Interviewer: The target is a putative Se/S carrier protein-like domain-containing protein from Fusobacteriaceae.

Its sequence is: MRSETFCLIAADSTHQIMKLEKLILENNIKVRIIPVPKEVTANCGLSIKFDVSDLKKIKSLIQNDNKKDDFDFCLYNVEKSRLKKQITKI

The starting antibody Fv is: VH: QVQLVQSGAEVKKPGSSVKVSCKASGYTFTNYDIHWVRQAPGQGLEWIGVIYTQYGLLAYNQKFKGRATITADKSTSTAYMELSSLRSEDTAVYYCARANDNVKDPDDFFDVWGQGTLVTVSS VL: QIQLTQSPSSLSASVGDRVTITCSASSSVKYMYWYQQKPGKAPKAWIYKTSNLASGVPSRFSGSGSGTDYTLTISSLQPEDFATYYCQQDHTGPITFGGGTKVEIK

Computed backbone of the complex, before any changes:
């Protein structure tokens, strides 16, 4: 039985995603850019994929770097198996 | 008084499963994450995984993915870890430990540990 | 994942000695955490976020470091300090521990 669980960060702006990825990588946390899933938005875009075990640290980076207008980031949990994908907002 | 009390020692045969319980008391269960850590005889500490009790989310050390299953029951303030397809190298003391679920200055510091559960796997 | 290398793996020292244990991370971490473990017992919370002593830990213990290099220091070793000390990182998952440093009486 193969399954995968991971988290995503999505935002309206590709620039904001790329800026956040740089911050996370500078803090030595492994993340990857992947296309935003269609279940999150019908529009093309980018998201940041990261391991669930990094959730608290990444939320802290978003909050501590945040000026008041960085609230656009949305966090999701993704569970995938052979034929199913379930995405839940955190 | 904050406590994590674990189920008793178990002797298992190779290929079987074990389920260890960890009952929390003296604090609000959903304010702390529950981690599982094991220690083989004479060896160091090895992280198995965590349940983020507030969200019901799970993370596993890749080494144990597919064999370890972590669950929790909020109504009884009890976490569980089940390890399947046991081998002799799974002989260890299994610990549960809690970490504060504080987002503003987060850490995974294990401030309270269970007493440990010895699991012996022998043929 | 981030590997932690503790040095030394064991040491013998006399009561009153200054003891220094090192923990080297394979990549930069924000904080280091330390636990004390005596035989047959669960680990005890000892030092958190590099330099803060857990409740009940004597002031002869201190922690310091940044980046990849961290230390635990005992300024004047006491009989009750003979134990194994483990470092731990929580910077990124999976959580990892050092191999331990056993402190023994000489």
């Amino acid at each position: 039985m193969r399954s995968e669980t991971f988290c995503l960060i999505a935002a309206d702006s590709t620039h904001q995603i790329m800026k956040l990825e740089k911050l996370i990588l500078e803090n030595n946390i492994k993340v990857r850019i992947i296309p935003v899933p269609k279940e999150v938005t019908a529009n093309c875009g980018l998201s940041i994929k990261f391991d669930v075990s990094d959730l608290k640290k990444i939320k802290s980076l978003i909050q501590n770097d945040n000026k008041k207008d960085d609230f656009d980031f949305c966090l999701y949990n993704v569970e995938k198996s052979r034929l199913k994908k379930q995405i839940t907002k955190i | 008084q904050v406590q994590l009390v674990q189920s008793g020692a178990e002797v298992k045969k190779p290929g079987s499963s074990v389920k260890v319980s960890c009952k929390a008391s003296g604090y609000t269960f959903t304010n702390y994450d529950i981690h599982w850590v094991r220690q083989a005889p004479g060896q160091g500490l090895e992280w198995i995984g965590v349940i983020y009790t507030q969200y019901g989310l799970l993370a596993y050390n890749q080494k144990f993915k597919g064999r370890a299953t972590i669950t929790a029951d909020k109504s009884t303030s009890t976490a569980y870890m089940e390890l399947s397809s046991l081998r002799s190298e799974d002989t260890a003391v299994y610990y549960c430990a809690r970490a504060n679920d504080n987002v503003k200055d987060p850490d995974d510091f294990f401030d309270v540990w269970g007493q440990g559960t010895l699991v012996t796997v022998s043929s | 994942q981030i590997q932690l290398t503790q040095s030394p793996s064991s040491l013998s020292a006399s009561v009153g000695d200054r003891v220094t244990i090192t923990c080297s991370a394979s990549s930069s971490v924000k904080y280091m955490y330390w636990y004390q473990q005596k035989p047959g017992k669960a680990p005890k919370a000892w030092i958190y976020k590099t330099s803060n002593l857990a409740s009940g830990v004597p002031s002869r213990f201190s922690g310091s470091g940044s980046g990849t290099d961290y230390t635990l220091t005992i300024s004047s070793l006491q009989p009750e300090d003979f134990a194994t000390y483990y470092c731990q990182q929580d910077h990124t998952g999976p959580i990892t521990f050092g191999g331990g440093t056993k402190v023994e009486i000489k």

Every structure and binding outcome here is computed rather than measured.

The first trial is light G93S, numbering sequentially along each chain. How does it stack up against the starting design?

Designer: It is predicted to come out ahead, and becomes the parent, the design we build on. Light Gly93 hydrogen-bonds through its backbone to target Asp54, whereas the serine only grazes target Ser53. Heavy Tyr55, Leu57 and Val103 gain contacts with target Leu55, Val52 and Ser60, respectively, while other contacts go, including the salt bridge from heavy Asp108 to target Lys57. Serine is less flexible than glycine, so it may help by changing how the loop sits.

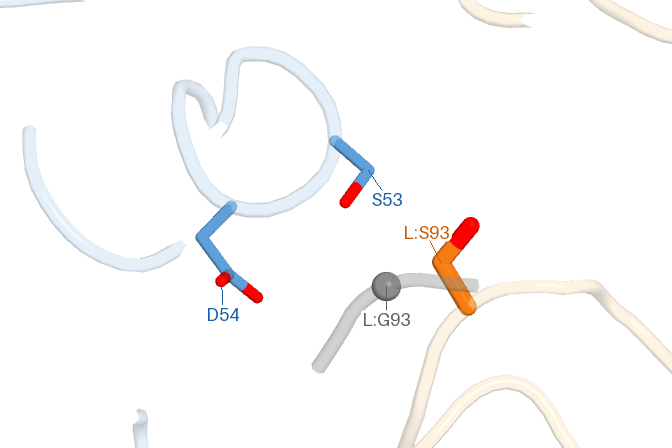
Light G93S beside target Ser53 and Asp54, with the old side chain gray, the new one orange and target residues blue. Dashes in these pictures mark polar contacts in a single prediction; the discussion ignores those that don't recur across predictions.

Interviewer: Does heavy L57V+L58A make the binder less effective?

Designer: Yes, far less in the prediction. Heavy Leu57 rests against target Val52, Asn77 and Ile90, while heavy Leu58 just brushes Val52. The variant cannot be placed reliably on the target. Valine may be too short to cover that largely hydrophobic patch, but I can't separate the two mutations.

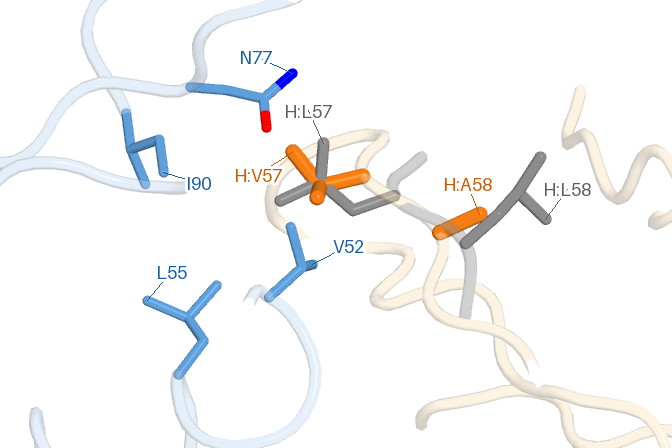
Heavy L57V+L58A with target Val52, Leu55, Asn77 and Ile90.

Interviewer: Would swapping the parent for heavy P106W improve our hit?

Designer: No, it is a large predicted setback. Heavy Pro106 lies against Lys56 and Ser60 on a target helix, and with tryptophan no dependable complex emerges. The bulky ring may not fit, or the loop may need proline's rigidity.

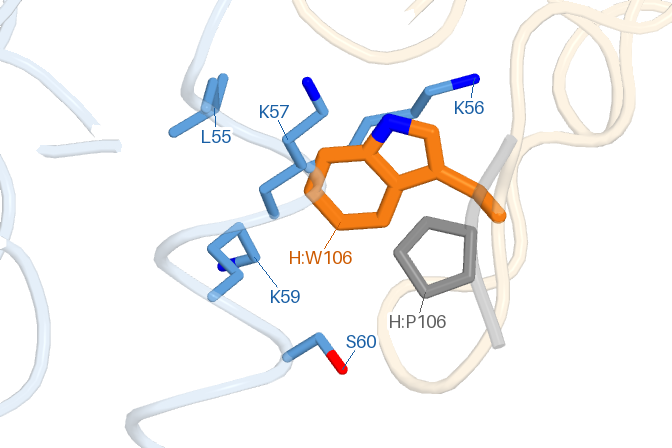
Heavy P106W laid onto the parent's pose, near target Lys56, Lys57 and Ser60.

Interviewer: How does heavy K104L compare with the parent?

Designer: It is modelled far behind. Heavy Lys104 only skims target Ser60, Gln63 and Asn64, yet the leucine variant has no convincing binding arrangement. Such faint contacts don't explain the drop.

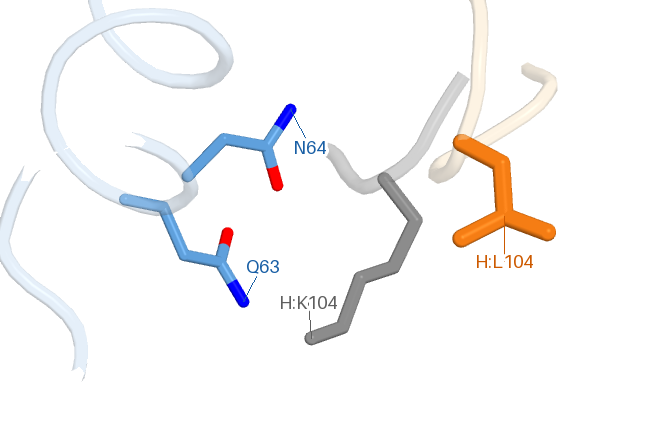
Heavy K104L beside target Gln63 and Asn64.

Interviewer: Does heavy D101R weaken the binder?

Designer: Yes, predicted binding is much poorer. Heavy Asp101 sits at the fringe of target Lys56, and the variant's placement is uncertain. A long, positive side chain could be repelled by the target's lysines.

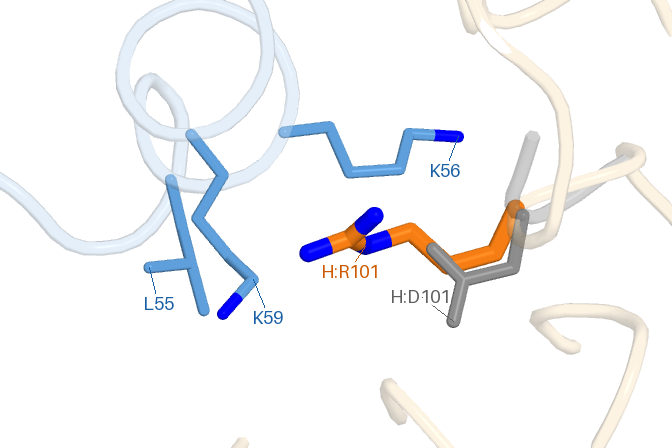
Heavy D101R laid onto the parent's pose, with target Leu55, Lys56 and Lys59.

Interviewer: Would heavy D33A be an improvement?

Designer: No, the prediction is a major setback. Heavy Asp33 forms a salt bridge with target Lys56, which alanine cannot make, and the variant finds no well-defined position. That suggests the charge pair helps anchor the complex.

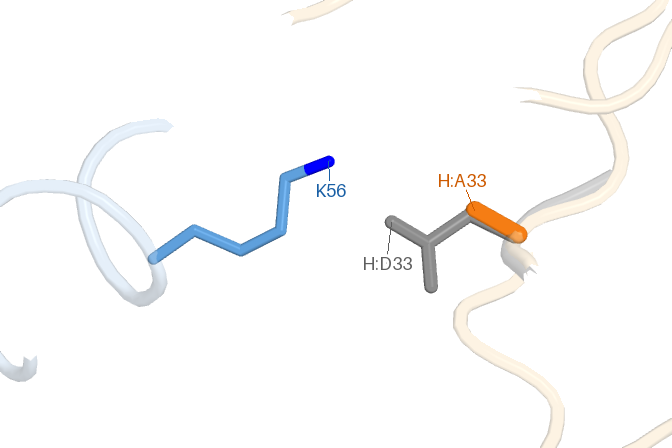
Heavy D33A laid onto the parent's pose, beside target Lys56.

Interviewer: Where does light S93Q stand against the parent?

Designer: Far behind on computed binding. Light Ser93 makes only glancing contact with target Ser53, and there is no trustworthy structure with glutamine. There may be little room for a longer side chain.

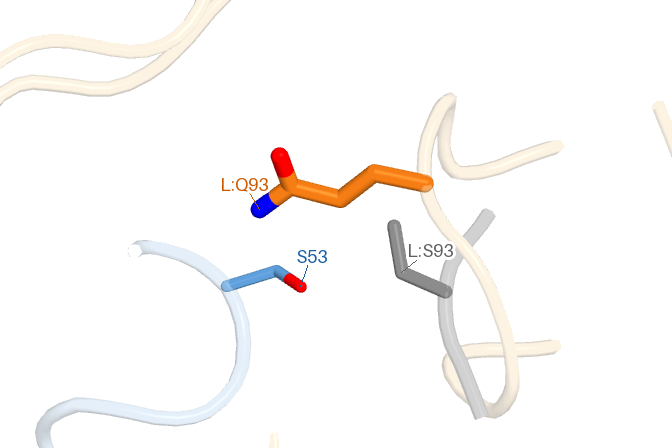
Light S93Q beside target Ser53.

Interviewer: Does light H91Q leave the binder less effective?

Designer: No, it is predicted to be more effective, and becomes the parent. Light His91 hydrogen-bonds through its backbone to target Lys57. Glutamine keeps that bond and adds one to the backbone of target Asn28, in a loop. Its flexible amide may reach that backbone more easily than the histidine ring does. Meanwhile, heavy Pro106 gains packing against target Lys57, and heavy Leu57 loses it against target Ile90.

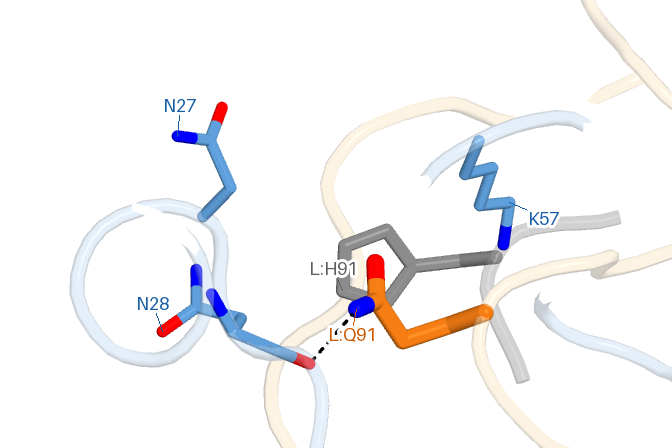
Light H91Q with target Asn27, Asn28 and Lys57.

Interviewer: Would moving to light S93R improve our hit?

Designer: No, it is computed to be much worse. Light Ser93 lies just within reach of target Asp51 and Ser53. Arginine could in principle pair with that aspartate, but no reliable complex results. As with glutamine, size may be the problem.

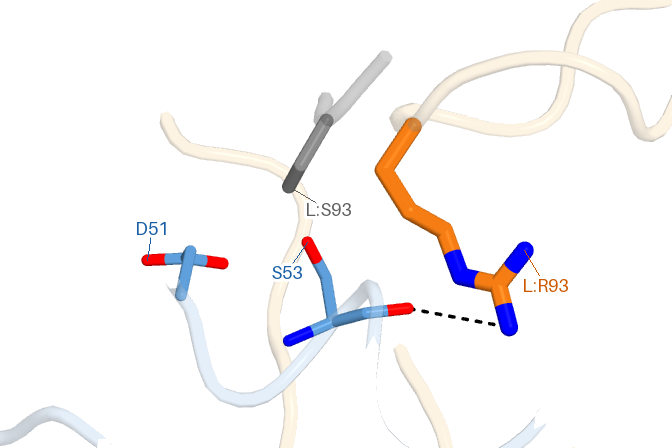
Light S93R with target Asp51 and Ser53.

Interviewer: How does heavy D101A+K104Y stack up?

Designer: It is ahead in the prediction, so both mutations join the parent. Heavy Ala101 grazes target Lys56, as the aspartate does. Heavy Tyr104 keeps the lysine's faint contact with target Ser60 and Asn64 and also brushes Gln63. Heavy Val103 gains packing against target Lys56, while heavy Tyr55 loses it against target Lys59. These shifts don't clearly explain the gain, and neither mutation can take the credit alone.

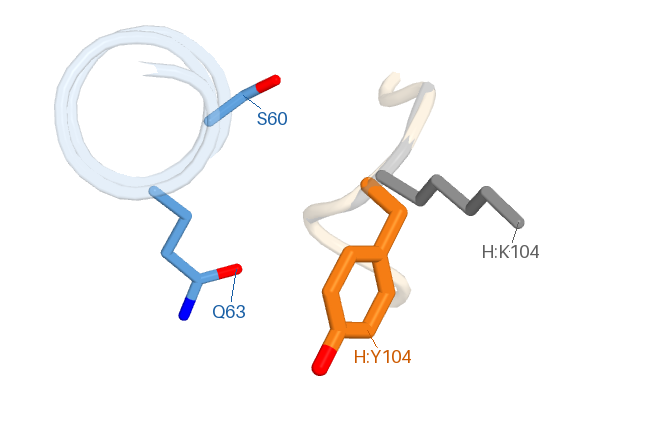
Heavy K104Y beside target Ser60 and Gln63.

Interviewer: Does heavy N100D make the binder less effective?

Designer: No, it is predicted to be about equally effective, and the parent stays. Both residues hydrogen-bond to target Lys56 through their backbone. They are similar in size, and the added charge makes no new salt bridge, which may be why little changes.

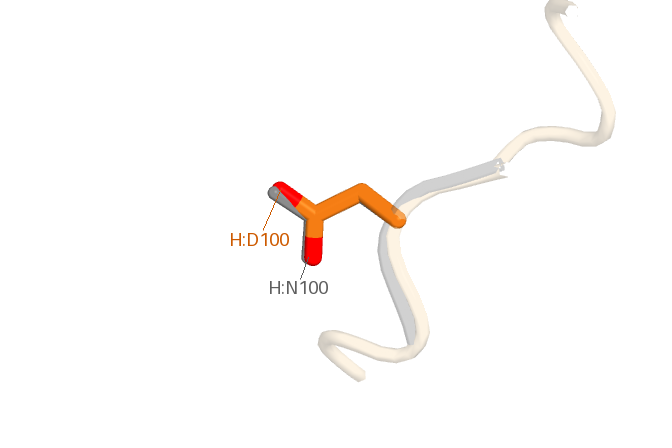
Heavy N100D, with no target residue close enough to be drawn.

Interviewer: Would trading the parent for light S93G help?

Designer: No, it is a large modelled setback. Serine grazes target Asp51 and Ser53, while glycine grazes target Ser53 and Asp54. Contacts actually appear elsewhere, from heavy Tyr52 and Ala59 to target Ser53 and from light Gln91 to target Asn27, so contacts don't explain the loss. It does agree with the first trial, and glycine may leave the loop too mobile.

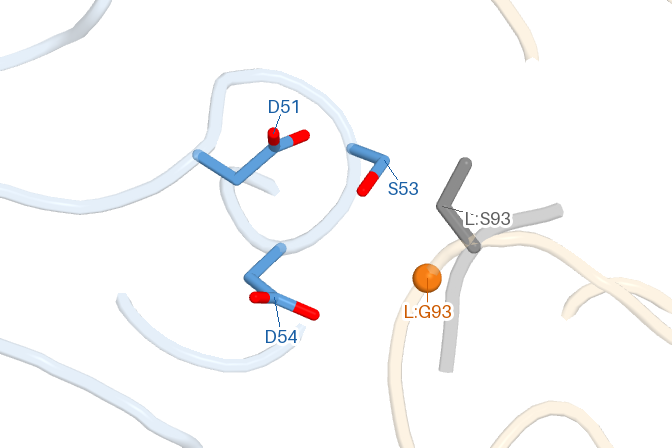
Light S93G with target Asp51, Ser53 and Asp54.

Interviewer: How does heavy Y52I fare against the parent?

Designer: It falls behind on predicted binding. Heavy Tyr52 leans on target Val52, and isoleucine reaches both Val52 and Leu55. Heavy Ala59 also gains contact with target Ser53. However, heavy Asp33 loses its salt bridge to target Lys56, and heavy Leu57 its packing against Val52. Those losses probably outweigh the extra packing.

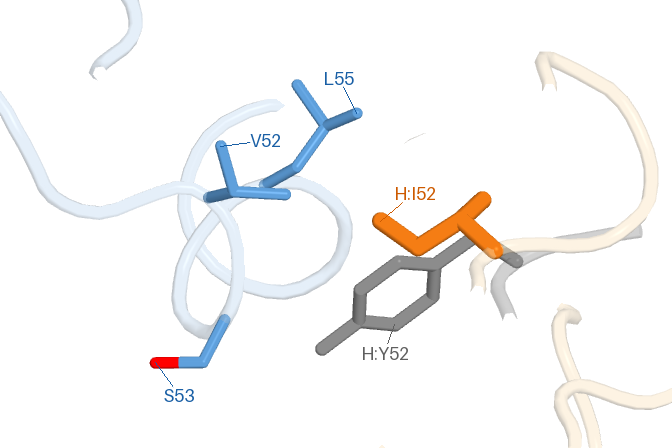
Heavy Y52I with target Val52, Ser53 and Leu55.

Interviewer: Does heavy N100Y weaken binding?

Designer: Yes, greatly, according to the prediction. The backbone hydrogen bond to target Lys56 survives. Heavy Tyr52 and Ala59 gain contacts with target Ser53, and heavy Tyr104 with target Gln63, but heavy Val103 stops packing against Lys56. The large ring may disturb the loop around that lysine, though the contacts hardly account for so large a drop.

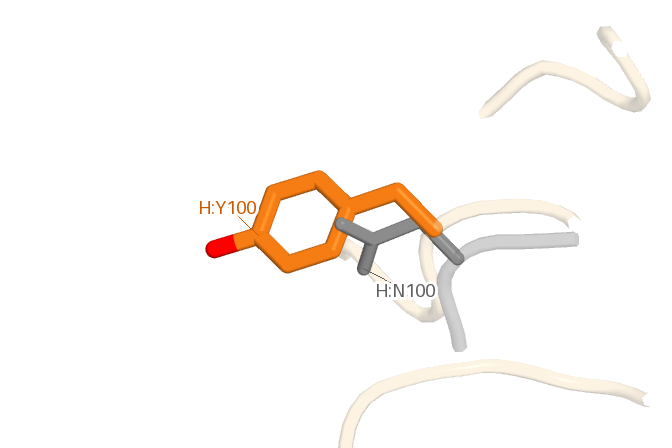
Heavy N100Y, with no target residue near enough to be shown.

Interviewer: Would heavy V103D give us a better hit?

Designer: No, it is a predicted setback. Heavy Val103 packs against target Lys56 and Lys59, and its backbone hydrogen-bonds to target Ser60. Aspartate keeps all this and adds a salt bridge to Lys59. Possibly, stripping water from the carboxylate costs more than the bridge returns, whereas valine suits the lysines' hydrocarbon stems.

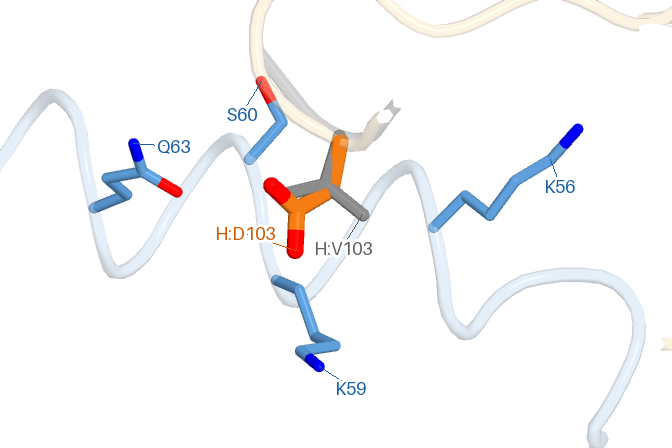
Heavy V103D with target Lys56, Lys59, Ser60 and Gln63.

Interviewer: Which design is best overall?

Designer: The one carrying light G93S+H91Q and heavy D101A+K104Y. It is predicted to bind far better than the start, and its interface is modelled with confidence.

Its sequence is: VH: QVQLVQSGAEVKKPGSSVKVSCKASGYTFTNYDIHWVRQAPGQGLEWIGVIYTQYGLLAYNQKFKGRATITADKSTSTAYMELSSLRSEDTAVYYCARANANVYDPDDFFDVWGQGTLVTVSS VL: QIQLTQSPSSLSASVGDRVTITCSASSSVKYMYWYQQKPGKAPKAWIYKTSNLASGVPSRFSGSGSGTDYTLTISSLQPEDFATYYCQQDQTSPITFGGGTKVEIK

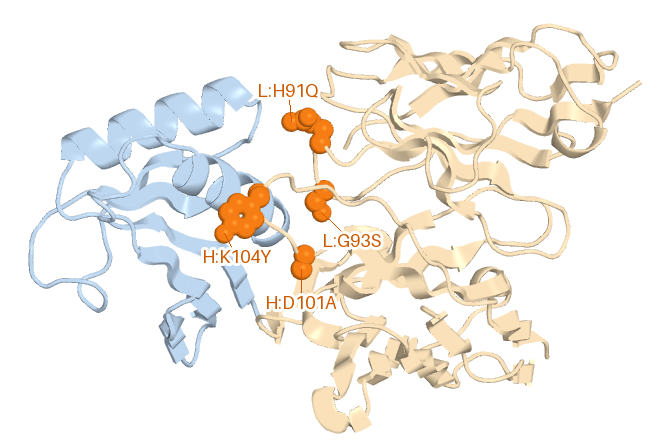
The whole final complex, with the target pale blue, the binder pale orange and side chains that differ from the start as orange spheres.

Interviewer: What does this target want from a binder?

Designer: The predictions favor surrounding target Lys56 with salt bridges from heavy Asp33 and Asp108, backbone hydrogen bonds from heavy Asn100 and Asp107, and compact nonpolar packing from heavy Val103 and Pro106. Alongside, they favor large aromatic or hydrophobic side chains, with heavy Tyr52, Tyr55 and Leu57 covering target Val52, Leu55 and Ile90. The backbones of light Asp90 and Gln91 hold target Lys57, and that glutamine's amide reaches target Asn28. Serine is the best residue tried at light 93, and heavy Ala101 and Tyr104 are favored as a pair.

They argue against removing the acid at heavy 33, shortening heavy 57 and 58 together, or putting bulky rings at heavy 100 or 106. They also disfavor heavy Ile52, Arg101, Asp103 and Leu104. Even on this lysine-rich surface, the added acids bring no predicted gain, so where a charge sits seems to matter more than how many there are.